The surface covered by this binder was a patch of β-strands and neighboring helices on a HigB family toxin from a type II toxin-antitoxin system of Verrucomicrobiota. It mixed hydrophobic side chains with charged ones, notably arginines. The binder was an antibody Fv. Nothing was measured: all structures and outcomes here were computed predictions.

Target sequence: MRIITRKFLEAAKRTHAKARAPLDHWFRITRAAQWRDFNQTRKTFAHADQVTAKSGRIVTVFNITNDFRLITAIHYNRQEVFTMRFLTHAEYSKNTWIASL

Starting binder: VH: QVQLVQSGAEVKKPGASVKVSCKASGYTSDDYELSWVRQAPGQGIEWMGWIDTGDDRTNYAQKVQGRVTMTTDRSTSTAYMDLRSLRSDDTAVYYCARNGETDDPFGYFYEPLAVWGQGTTVTVSS VL: DVVMTQSPLSLPVTLGQPASISCRSSQSLVGYDGNSALNWFQQRPGQSPRRLIYKASNRASGVPDRFSGSGSGTDFTLKISRVEAEDVGFYYCMQDDYRPYTFGGGTKVEIK

The predicted pose of the binder on its target:
């Protein structure tokens, strides 16, 4: 998959030092992946979840340890993953991010 | 405003190589997708490939696979397309084109081929 | 690869009159966001292409409102409500839902 953008991930790693190694792992796995649908995404990351945002857009949520969530949009036909939000579990559980998407 | 400025016209013989440059001028933000396309005289537009300027990953059209190399130089904001083993049917105007930038808060509405270079005429003749 | 078919190949028009160009894809272009991933480009004589329409119906920045796009799925139309002299040139549709991106064969718009 092509990841859009690495700049977003670098900013997340600077803000959350504990997320650095787990985000690097997610990046390496995802960059090498060729997912055709969510079923394949979930075979790679078993805890990945699909959520419908308020706009009607479908986002894919990855666990980055128990402490963090990476919110993405995946264009399977173009083999692209867009990094949209990086949240603590507390921020994610408030669900306020759904309304901003 | 971002502009793409390409190198000048080239006249080549069959079997030679050509290297076309594409320099971004003006404001450039994040890593982007840069495509190379060509248009033979009186013909439509043919996509040749693209490069991710962030990690130099490339994808080439099957018709030019093995003859083309696309590279970037981030220090000069310049991309290059090197086409080898030229044939007369490689005579075309070559364009670089990149995705647009968007204020979309989601960051994933990248519209491809939004900004075009002026074109580089490559003539391959014996 | 997705095949894009344009018609007509040549479109002579009278100044001030409407023009309409058709584009058909070999498969649905409804993307992951529910929009159709269909673009229209204009290439004036001696110039590089410029994007007019994206996602089937959205005008790009700086494009006059006499240009409009419509359609979804596999069938798309570009309309020029009143053709001006500066509208002479070639028009191409392009899909960006699947890699590689593919173009229609082009339509030449010229003044009668």
């Amino acid at each position: 998959m092509r990841i859009i953008t690495r700049k977003f991930l670098e900013a997340a790693k600077r803000t959350h030092a504990k997320a650095r190694a787990p985000l690097d792992h997610w990046f390496r796995i995802t960059r090498a992946a060729q997912w055709r649908d969510f079923n394949q995404t979930r075979k790679t990351f078993a805890h990945a979840d699909q959520v419908t945002a308020k706009s009607g857009r479908i986002v894919t949520v990855f666990n980055i340890t128990n402490d963090f969530r990476l919110i993405t949009a995946i264009h399977y036909n173009r083999q692209e993953v867009f990094t949209m939000r990086f949240l603590t579990h507390a921020e994610y559980s408030k669900n306020t991010w759904i309304a901003s998407l | 405003q971002v502009q793409l400025v390409q190198s000048g016209a080239e006249v080549k013989k069959p079997g030679a190589s050509v290297k076309v440059s594409c320099k971004a001028s003006g404001y450039t933000s994040d890593d982007y997708e840069l495509s190379w396309v060509r248009q033979a005289p009186g013909q439509g537009i043919e996509w040749m490939g693209w490069i991710d300027t962030g990690d130099d990953r490339t994808n080439y059209a099957q018709k030019v696979q093995g003859r083309v190399t696309m590279t970037t130089d981030r220090s000069t904001s310049t991309a290059y397309m090197d086409l080898r083993s030229l044939r007369s049917d490689d005579t075309a105007v070559y364009y670089c084109a990149r995705n647009g930038e968007t204020d979309d808060p989601f960051g994933y509405f990248y519209e491809p081929l939004a900004v075009w270079g002026q074109g580089t005429t490559v003539t391959v003749s014996s | 690869d997705v095949v894009m078919t344009q018609s007509p190949l040549s479109l002579p028009v009278t100044l001030g009159q409407p023009a309409s160009i058709s584009c058909r894809s070999s498969q649905s272009l409804v993307g992951y966001d529910g929009n159709s991933a269909l673009n229209w480009f204009q290439q004036r004589p001696g110039q590089s292409p410029r994007r007019l329409i994206y996602k089937a119906s959205n005008r790009a920045s700086g494009v006059p409102d006499r240009f409009s796009g419509s359609g979804s799925g596999t069938d798309f139309t570009l309309k020029i409500s009143r053709v001006e002299a500066e509208d002479v040139g070639f028009y191409y549709c392009m899909q960006d839902d699947y890699r590689p991106y593919t173009f229609g064969g082009g339509t030449k718009v010229e003044i009668k």

Binder residues are marked heavy or light, and unmarked residues belong to the target. Numbering runs sequentially along each chain, without an antibody scheme. Each step modified the running best, initially the starting binder.

Step 1 was heavy F106→W + light R99→S. The phenylalanine, in CDR-H3, lay against R57, M84, S100 and L101. The arginine, in CDR-L3, paired with E80 and hydrogen-bonded to the R78 backbone, close to the positive charges of R2 and R78. The variant showed no predicted gain or loss and was set aside. Tryptophan reached V59 and A73, while serine gave up the salt bridge. Losing attraction and repulsion together may have evened out.

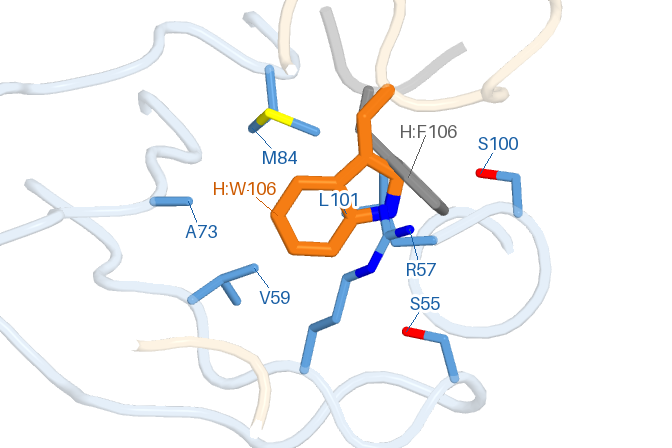
Heavy F106→W near R57, M84 and L101, with the old side chain gray, the new one orange and target residues blue. Each close-up shows one of several predicted models, with close polar atoms joined by dashes; the text counts only contacts that most of the models share.

Step 2 was heavy D55→E + light Y32→K + light Y98→D. The aspartate, in CDR-H2, formed a salt bridge with R31, and the tyrosines, in CDR-L1 and CDR-L3, rested on H75 and N77 respectively. The binder bearing these changes was predicted to stick far worse than the running best. No reliable pose emerged, so contacts could not explain why.

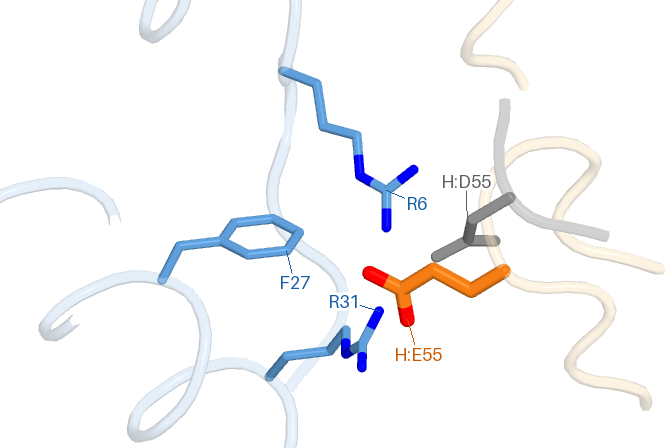
Heavy D55→E with R6, F27 and R31.

Step 3 was heavy D31→W + heavy Y108→S. The aspartate, in CDR-H1, grazed R6, and the tyrosine, in CDR-H3, touched R57 and A73. The changes left modelled binding about as tight and were not kept. Tryptophan leaned on R6, serine made no lasting contact, and heavy D30 lost its salt bridge to K7. Gains may have offset losses.

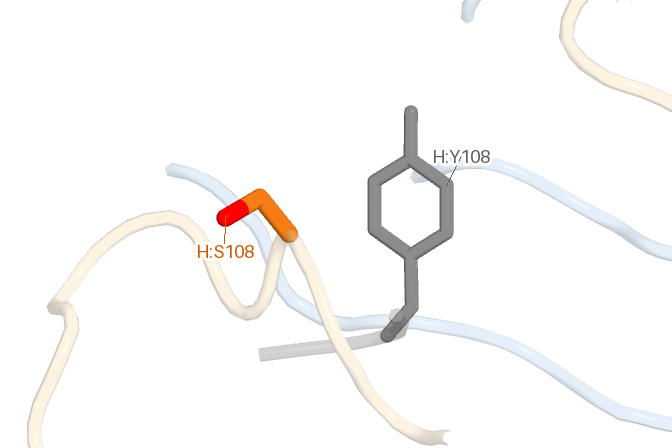
Heavy Y108→S, with the old binder overlaid on the new pose and no target residue near enough to draw.

Step 4 was heavy E33→D + light R99→H. The glutamate, in CDR-H1, paired with R2, and the arginine with E80. The computed outcome was a less stable complex. The pose was uncertain, but a shorter acid and a mostly neutral histidine could have weakened both salt bridges.

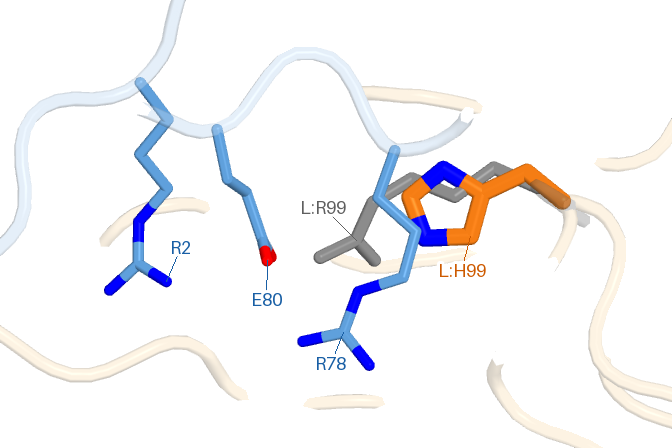
Light R99→H with R2, R78 and E80.

Step 5 was heavy N99→A + light R99→K. The asparagine, in CDR-H3, had no consistent target partner, while the arginine engaged E80 and the R78 backbone. The binder with these changes roughly matched the running best in the prediction and did not replace it. Lysine retained the E80 bridge, suggesting that either positive side chain could serve.

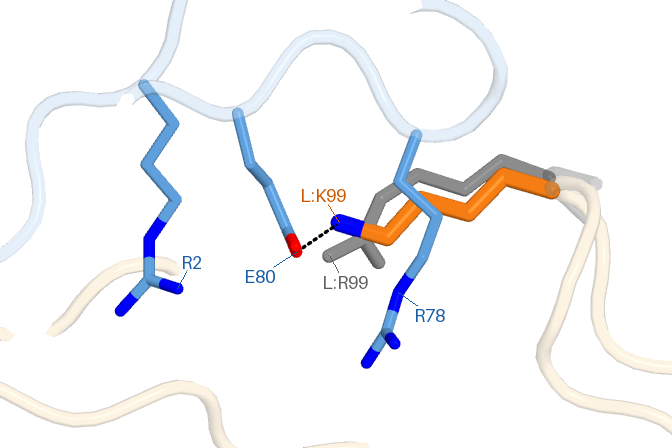
Light R99→K with R2, R78 and E80.

Step 6 was heavy D52→W + light A37→Y. The aspartate, in CDR-H2, lay against R2 and paired with its charge; the alanine, in CDR-L1, made no regular contact. This variant was a keeper, predicted to bind better, and became the running best. Tryptophan covered R2 while heavy W50 lost that contact, and tyrosine reached H75. An aromatic face suits arginine's flat, charged group, and the tyrosine probably buried more surface, but neither change was tested alone.

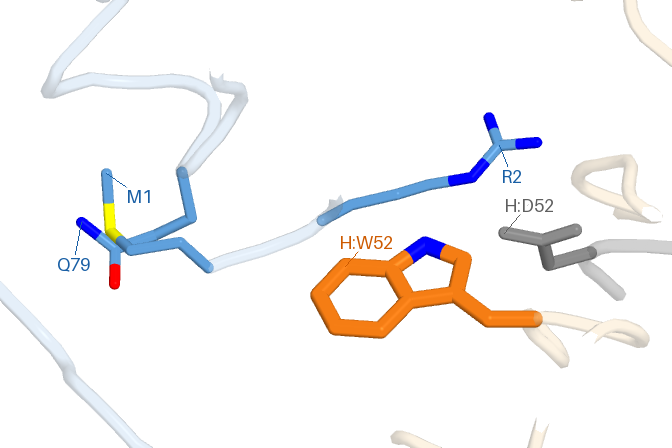
Heavy D52→W with M1, R2 and Q79.

Step 7 was light D96→Y + light R99→A, both in CDR-L3. The aspartate held R78 through a salt bridge and a backbone hydrogen bond, and the arginine contacted R78 and E80. The binder bearing this pair probably stuck worse than the running best, according to the prediction. Tyrosine kept the backbone bond, while alanine only brushed N77. Removing two salt bridges may have cost more than a new contact between light Y32 and F82 returned.

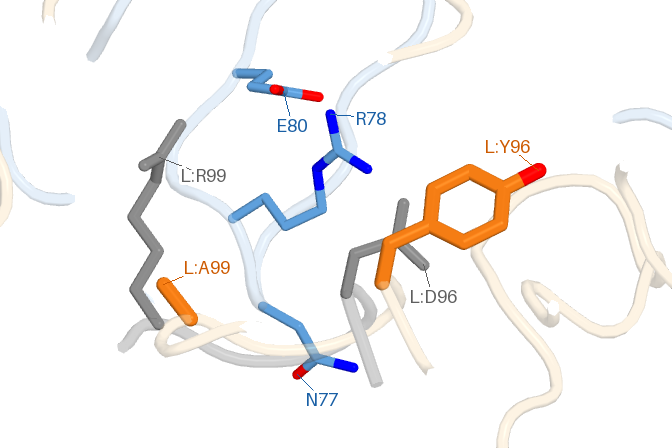
Light D96→Y + light R99→A with N77, R78 and E80.

Step 8 was light D96→Y + light Y98→D, replacing the acid paired with R78 and the ring resting on N77. These changes were expected to leave binding less tight. The backbone bond to R78 survived and the new aspartate still touched N77, but light R99 lost E80 and heavy Y110 lost F82. Those indirect losses may have mattered.

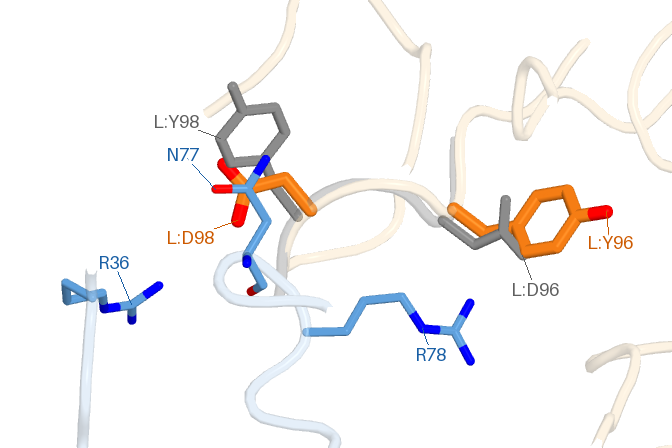
Light D96→Y + light Y98→D with R36, N77 and R78.

Step 9 was heavy R57→Y + light D96→S + light R99→K. Heavy R57, in CDR-H2, hydrogen-bonded to the backbones of M1 and R31, and the light residues paired with R78 and E80. The modelled outcome was a destabilized complex. Tyrosine settled against R2, serine kept only the backbone bond to R78, and lysine held E80. New packing apparently did not repay the lost polar contacts.

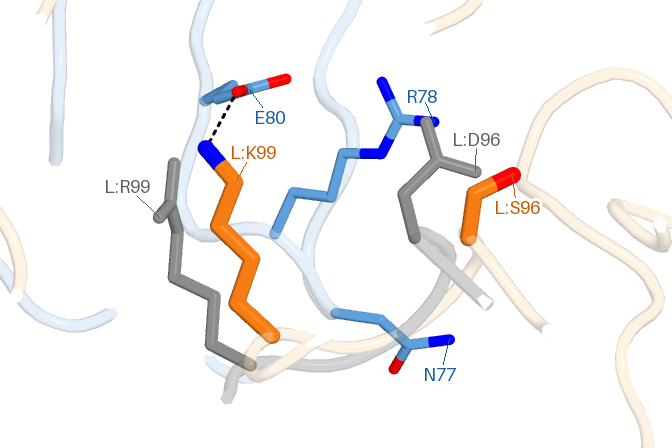
Light D96→S + light R99→K with N77, R78 and E80.

Step 10 was light D96→Y + light R99→A + light P100→S. The first two residues formed salt bridges with R78 and E80; the proline, also in CDR-L3, had no persistent target contact. The binder with all three was predicted to outbind the running best and took its place. Tyrosine kept the backbone bond to R78, while alanine nestled against R78 and made a main-chain hydrogen bond with the N77 backbone. Heavy E33 gained a bridge to R78, and heavy W50 returned to R2.

Only light P100→S separated this design from step 7, so it made the difference in this setting, although serine itself did not engage the target. Proline restricts the backbone, and replacing it plausibly let the loop fit more closely.

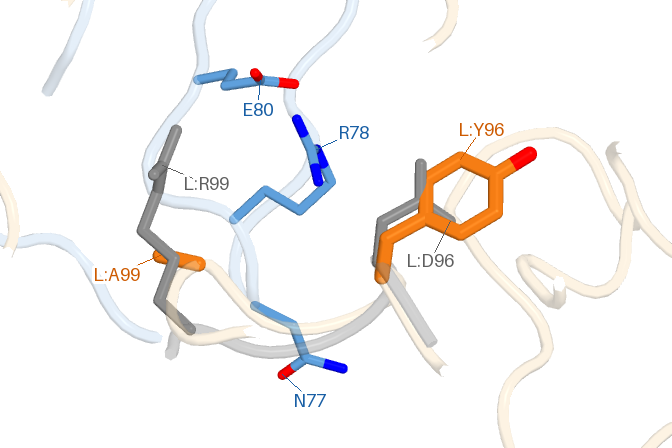
Light D96→Y + light R99→A beside N77, R78 and E80.

Step 11 was heavy G54→R + heavy R57→Y + light Y32→F. The glycine, in CDR-H2, had no stable contact, heavy R57 bonded to the R31 backbone, and light Y32 spanned R57, A73, I74, H75 and F82. The variant was dropped, with weaker predicted binding. The new arginine skimmed R6, tyrosine bonded to the M1 backbone and touched R2 and R31, and phenylalanine lost R57. The bridge from heavy D30 to K7 also vanished, leaving several possible causes.

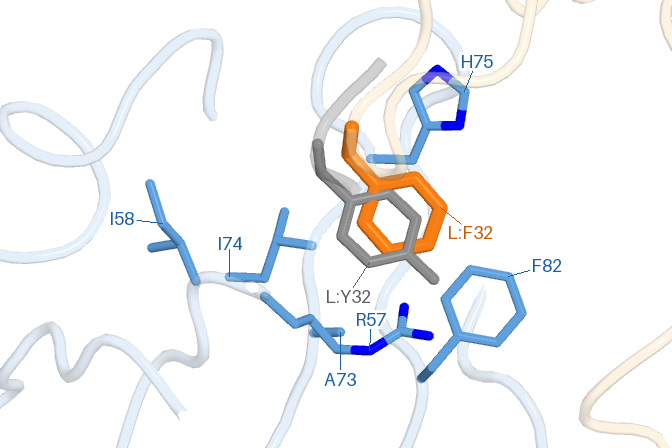
Light Y32→F with R57, A73, I74, H75 and F82.

Step 12 was heavy D31→S + light Y96→W. The aspartate just reached T5, and the tyrosine's backbone bonded to R78. The binder bearing both was modelled as sticking worse than the running best. Tryptophan preserved that bond, serine found no partner, and heavy D30 again lost K7. Removing an acid may have loosened this edge of the interface.

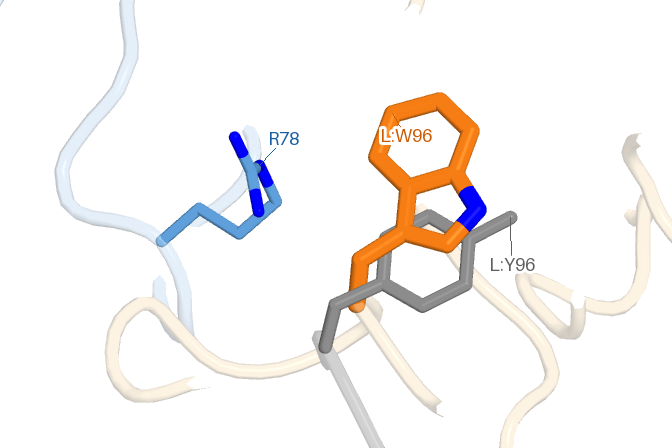
Light Y96→W with R78.

Step 13 was heavy E33→P + heavy Y110→G + light D97→E. Heavy E33 bridged R2 and R78. Heavy Y110, in CDR-H3, hydrogen-bonded to both and to E80 while resting on I4, and light D97, in CDR-L3, bonded to H75 and N77. The changes left predicted binding far less tight. The new glutamate maintained the bonds to H75 and N77, but proline and glycine held nothing. Dismantling the network around R2 and R78 was the likely cause.

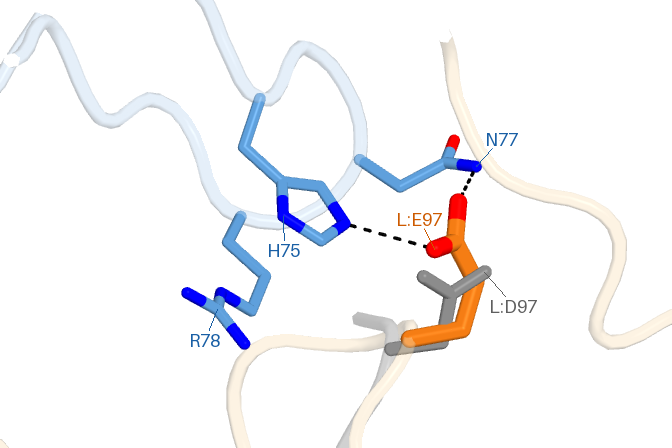
Light D97→E with H75, N77 and R78.

Step 14 was heavy D55→W + heavy R57→Y. Both old residues held R31, one by its charge and the other by its backbone. The predicted outcome was a less stable complex. Tryptophan lay against F27 and R31, and tyrosine against R2. Aromatic packing seemed a poor substitute for the polar grip on R31.

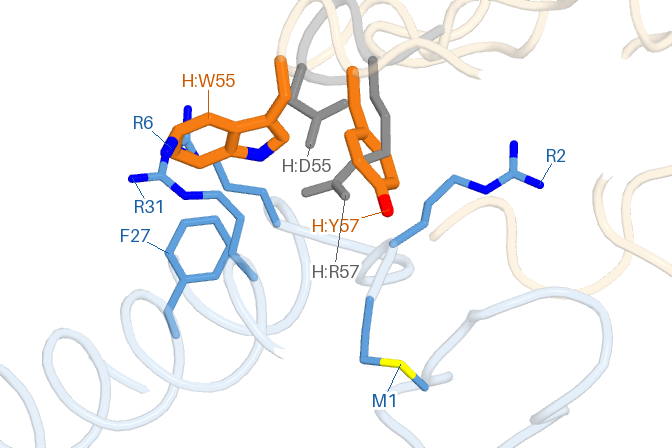
Heavy D55→W + heavy R57→Y with R2, F27 and R31.

Step 15 was heavy F109→N + light D97→L. The phenylalanine, in CDR-H3, lightly contacted R57 and F82, and the aspartate bonded to H75 and N77. The binder with this pair about equaled the running best in computed binding and was not adopted. Neither new residue made much contact. Salt bridges to K7 and R31 disappeared, while heavy D31 gained one to R6. The contacts did not readily explain this tolerance.

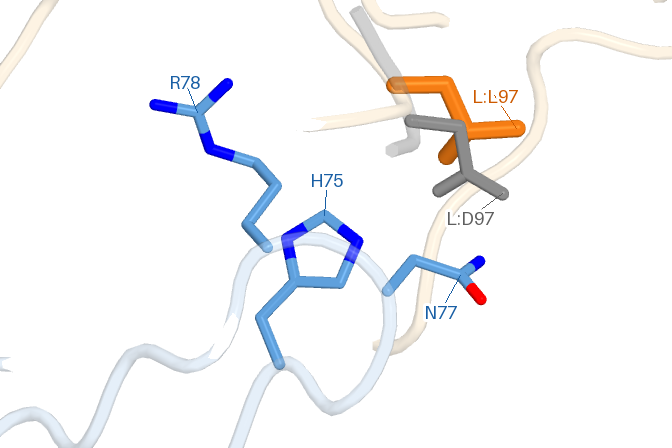
Light D97→L with H75, N77 and R78.

Step 16 was heavy R57→F + heavy F106→Y. The arginine bonded to the R31 backbone, and the phenylalanine sat against R85 and L101. This variant was predicted to bind worse and was dropped. Heavy F57 touched M1, R2 and R31, but its ring could not supply the hydrogen bond, and heavy Y106 shifted to F8. Either could have been responsible.

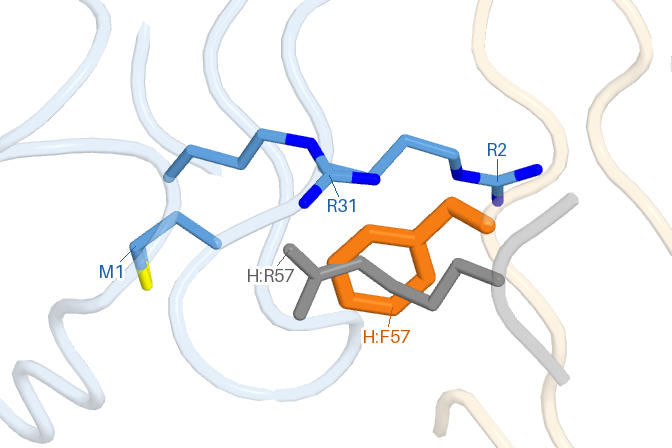
Heavy R57→F with M1, R2 and R31.

Step 17 was heavy D30→T + heavy W52→N + light D97→Y. Heavy D30, in CDR-H1, paired with K7, heavy W52 covered R2 and I4, and light D97 bonded to H75 and N77. The binder bearing these changes was expected to stick far worse than the running best. It adopted a different pose, with both new heavy residues disengaged and the tyrosine touching Y76 and bonding backbone to backbone with N77. Losing several anchors together may have dislodged it.

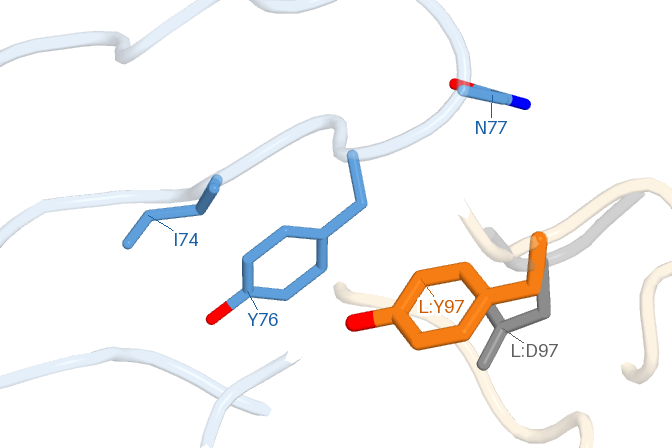
Light D97→Y with I74, Y76 and N77, the old binder overlaid on the new pose.

The overall best came from step 10 and carried heavy D52→W + light A37→Y + light D96→Y + light R99→A + light P100→S. It was predicted to bind far better than the start, with a confidently modelled interface.

Final binder: VH: QVQLVQSGAEVKKPGASVKVSCKASGYTSDDYELSWVRQAPGQGIEWMGWIWTGDDRTNYAQKVQGRVTMTTDRSTSTAYMDLRSLRSDDTAVYYCARNGETDDPFGYFYEPLAVWGQGTTVTVSS VL: DVVMTQSPLSLPVTLGQPASISCRSSQSLVGYDGNSYLNWFQQRPGQSPRRLIYKASNRASGVPDRFSGSGSGTDFTLKISRVEAEDVGFYYCMQYDYASYTFGGGTKVEIK

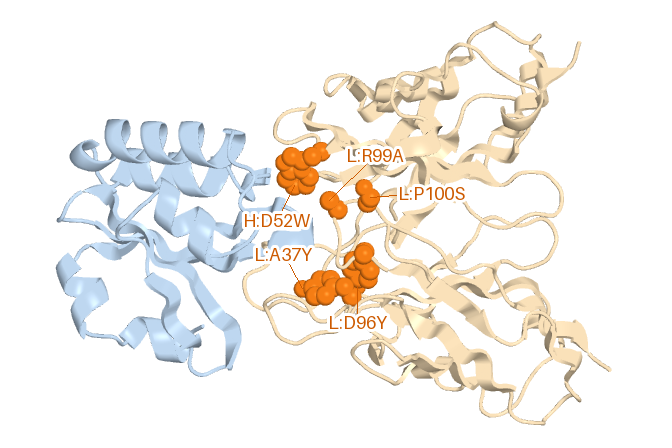
The whole final complex, with the target pale blue, the binder pale orange and side chains differing from the start as orange spheres.

The predictions favored surrounding R2 and R78 with acidic and aromatic side chains: heavy E33 paired with both, heavy Y110 hydrogen-bonded to both, heavy W50 and heavy W52 covered R2, and light Y101 held R78. They also favored tyrosines at light 32, light 37 and light 98 along the stretch from A73 to N77. Light Y96 with a small light A99 was favored only once serine replaced light P100. At the edges, the best model placed acids at heavy 30, heavy 55 and heavy 104 opposite K7, R31 and R57, and hydrophobic heavy F106 against R85 and L101.

The predictions disfavored designs that put an aromatic ring at heavy 57, shortened or removed the acid at heavy 33, stripped the ring from heavy 52 or heavy 110, or placed aspartate at light 98. Each of these changes came with others, so its individual cost remained an inference.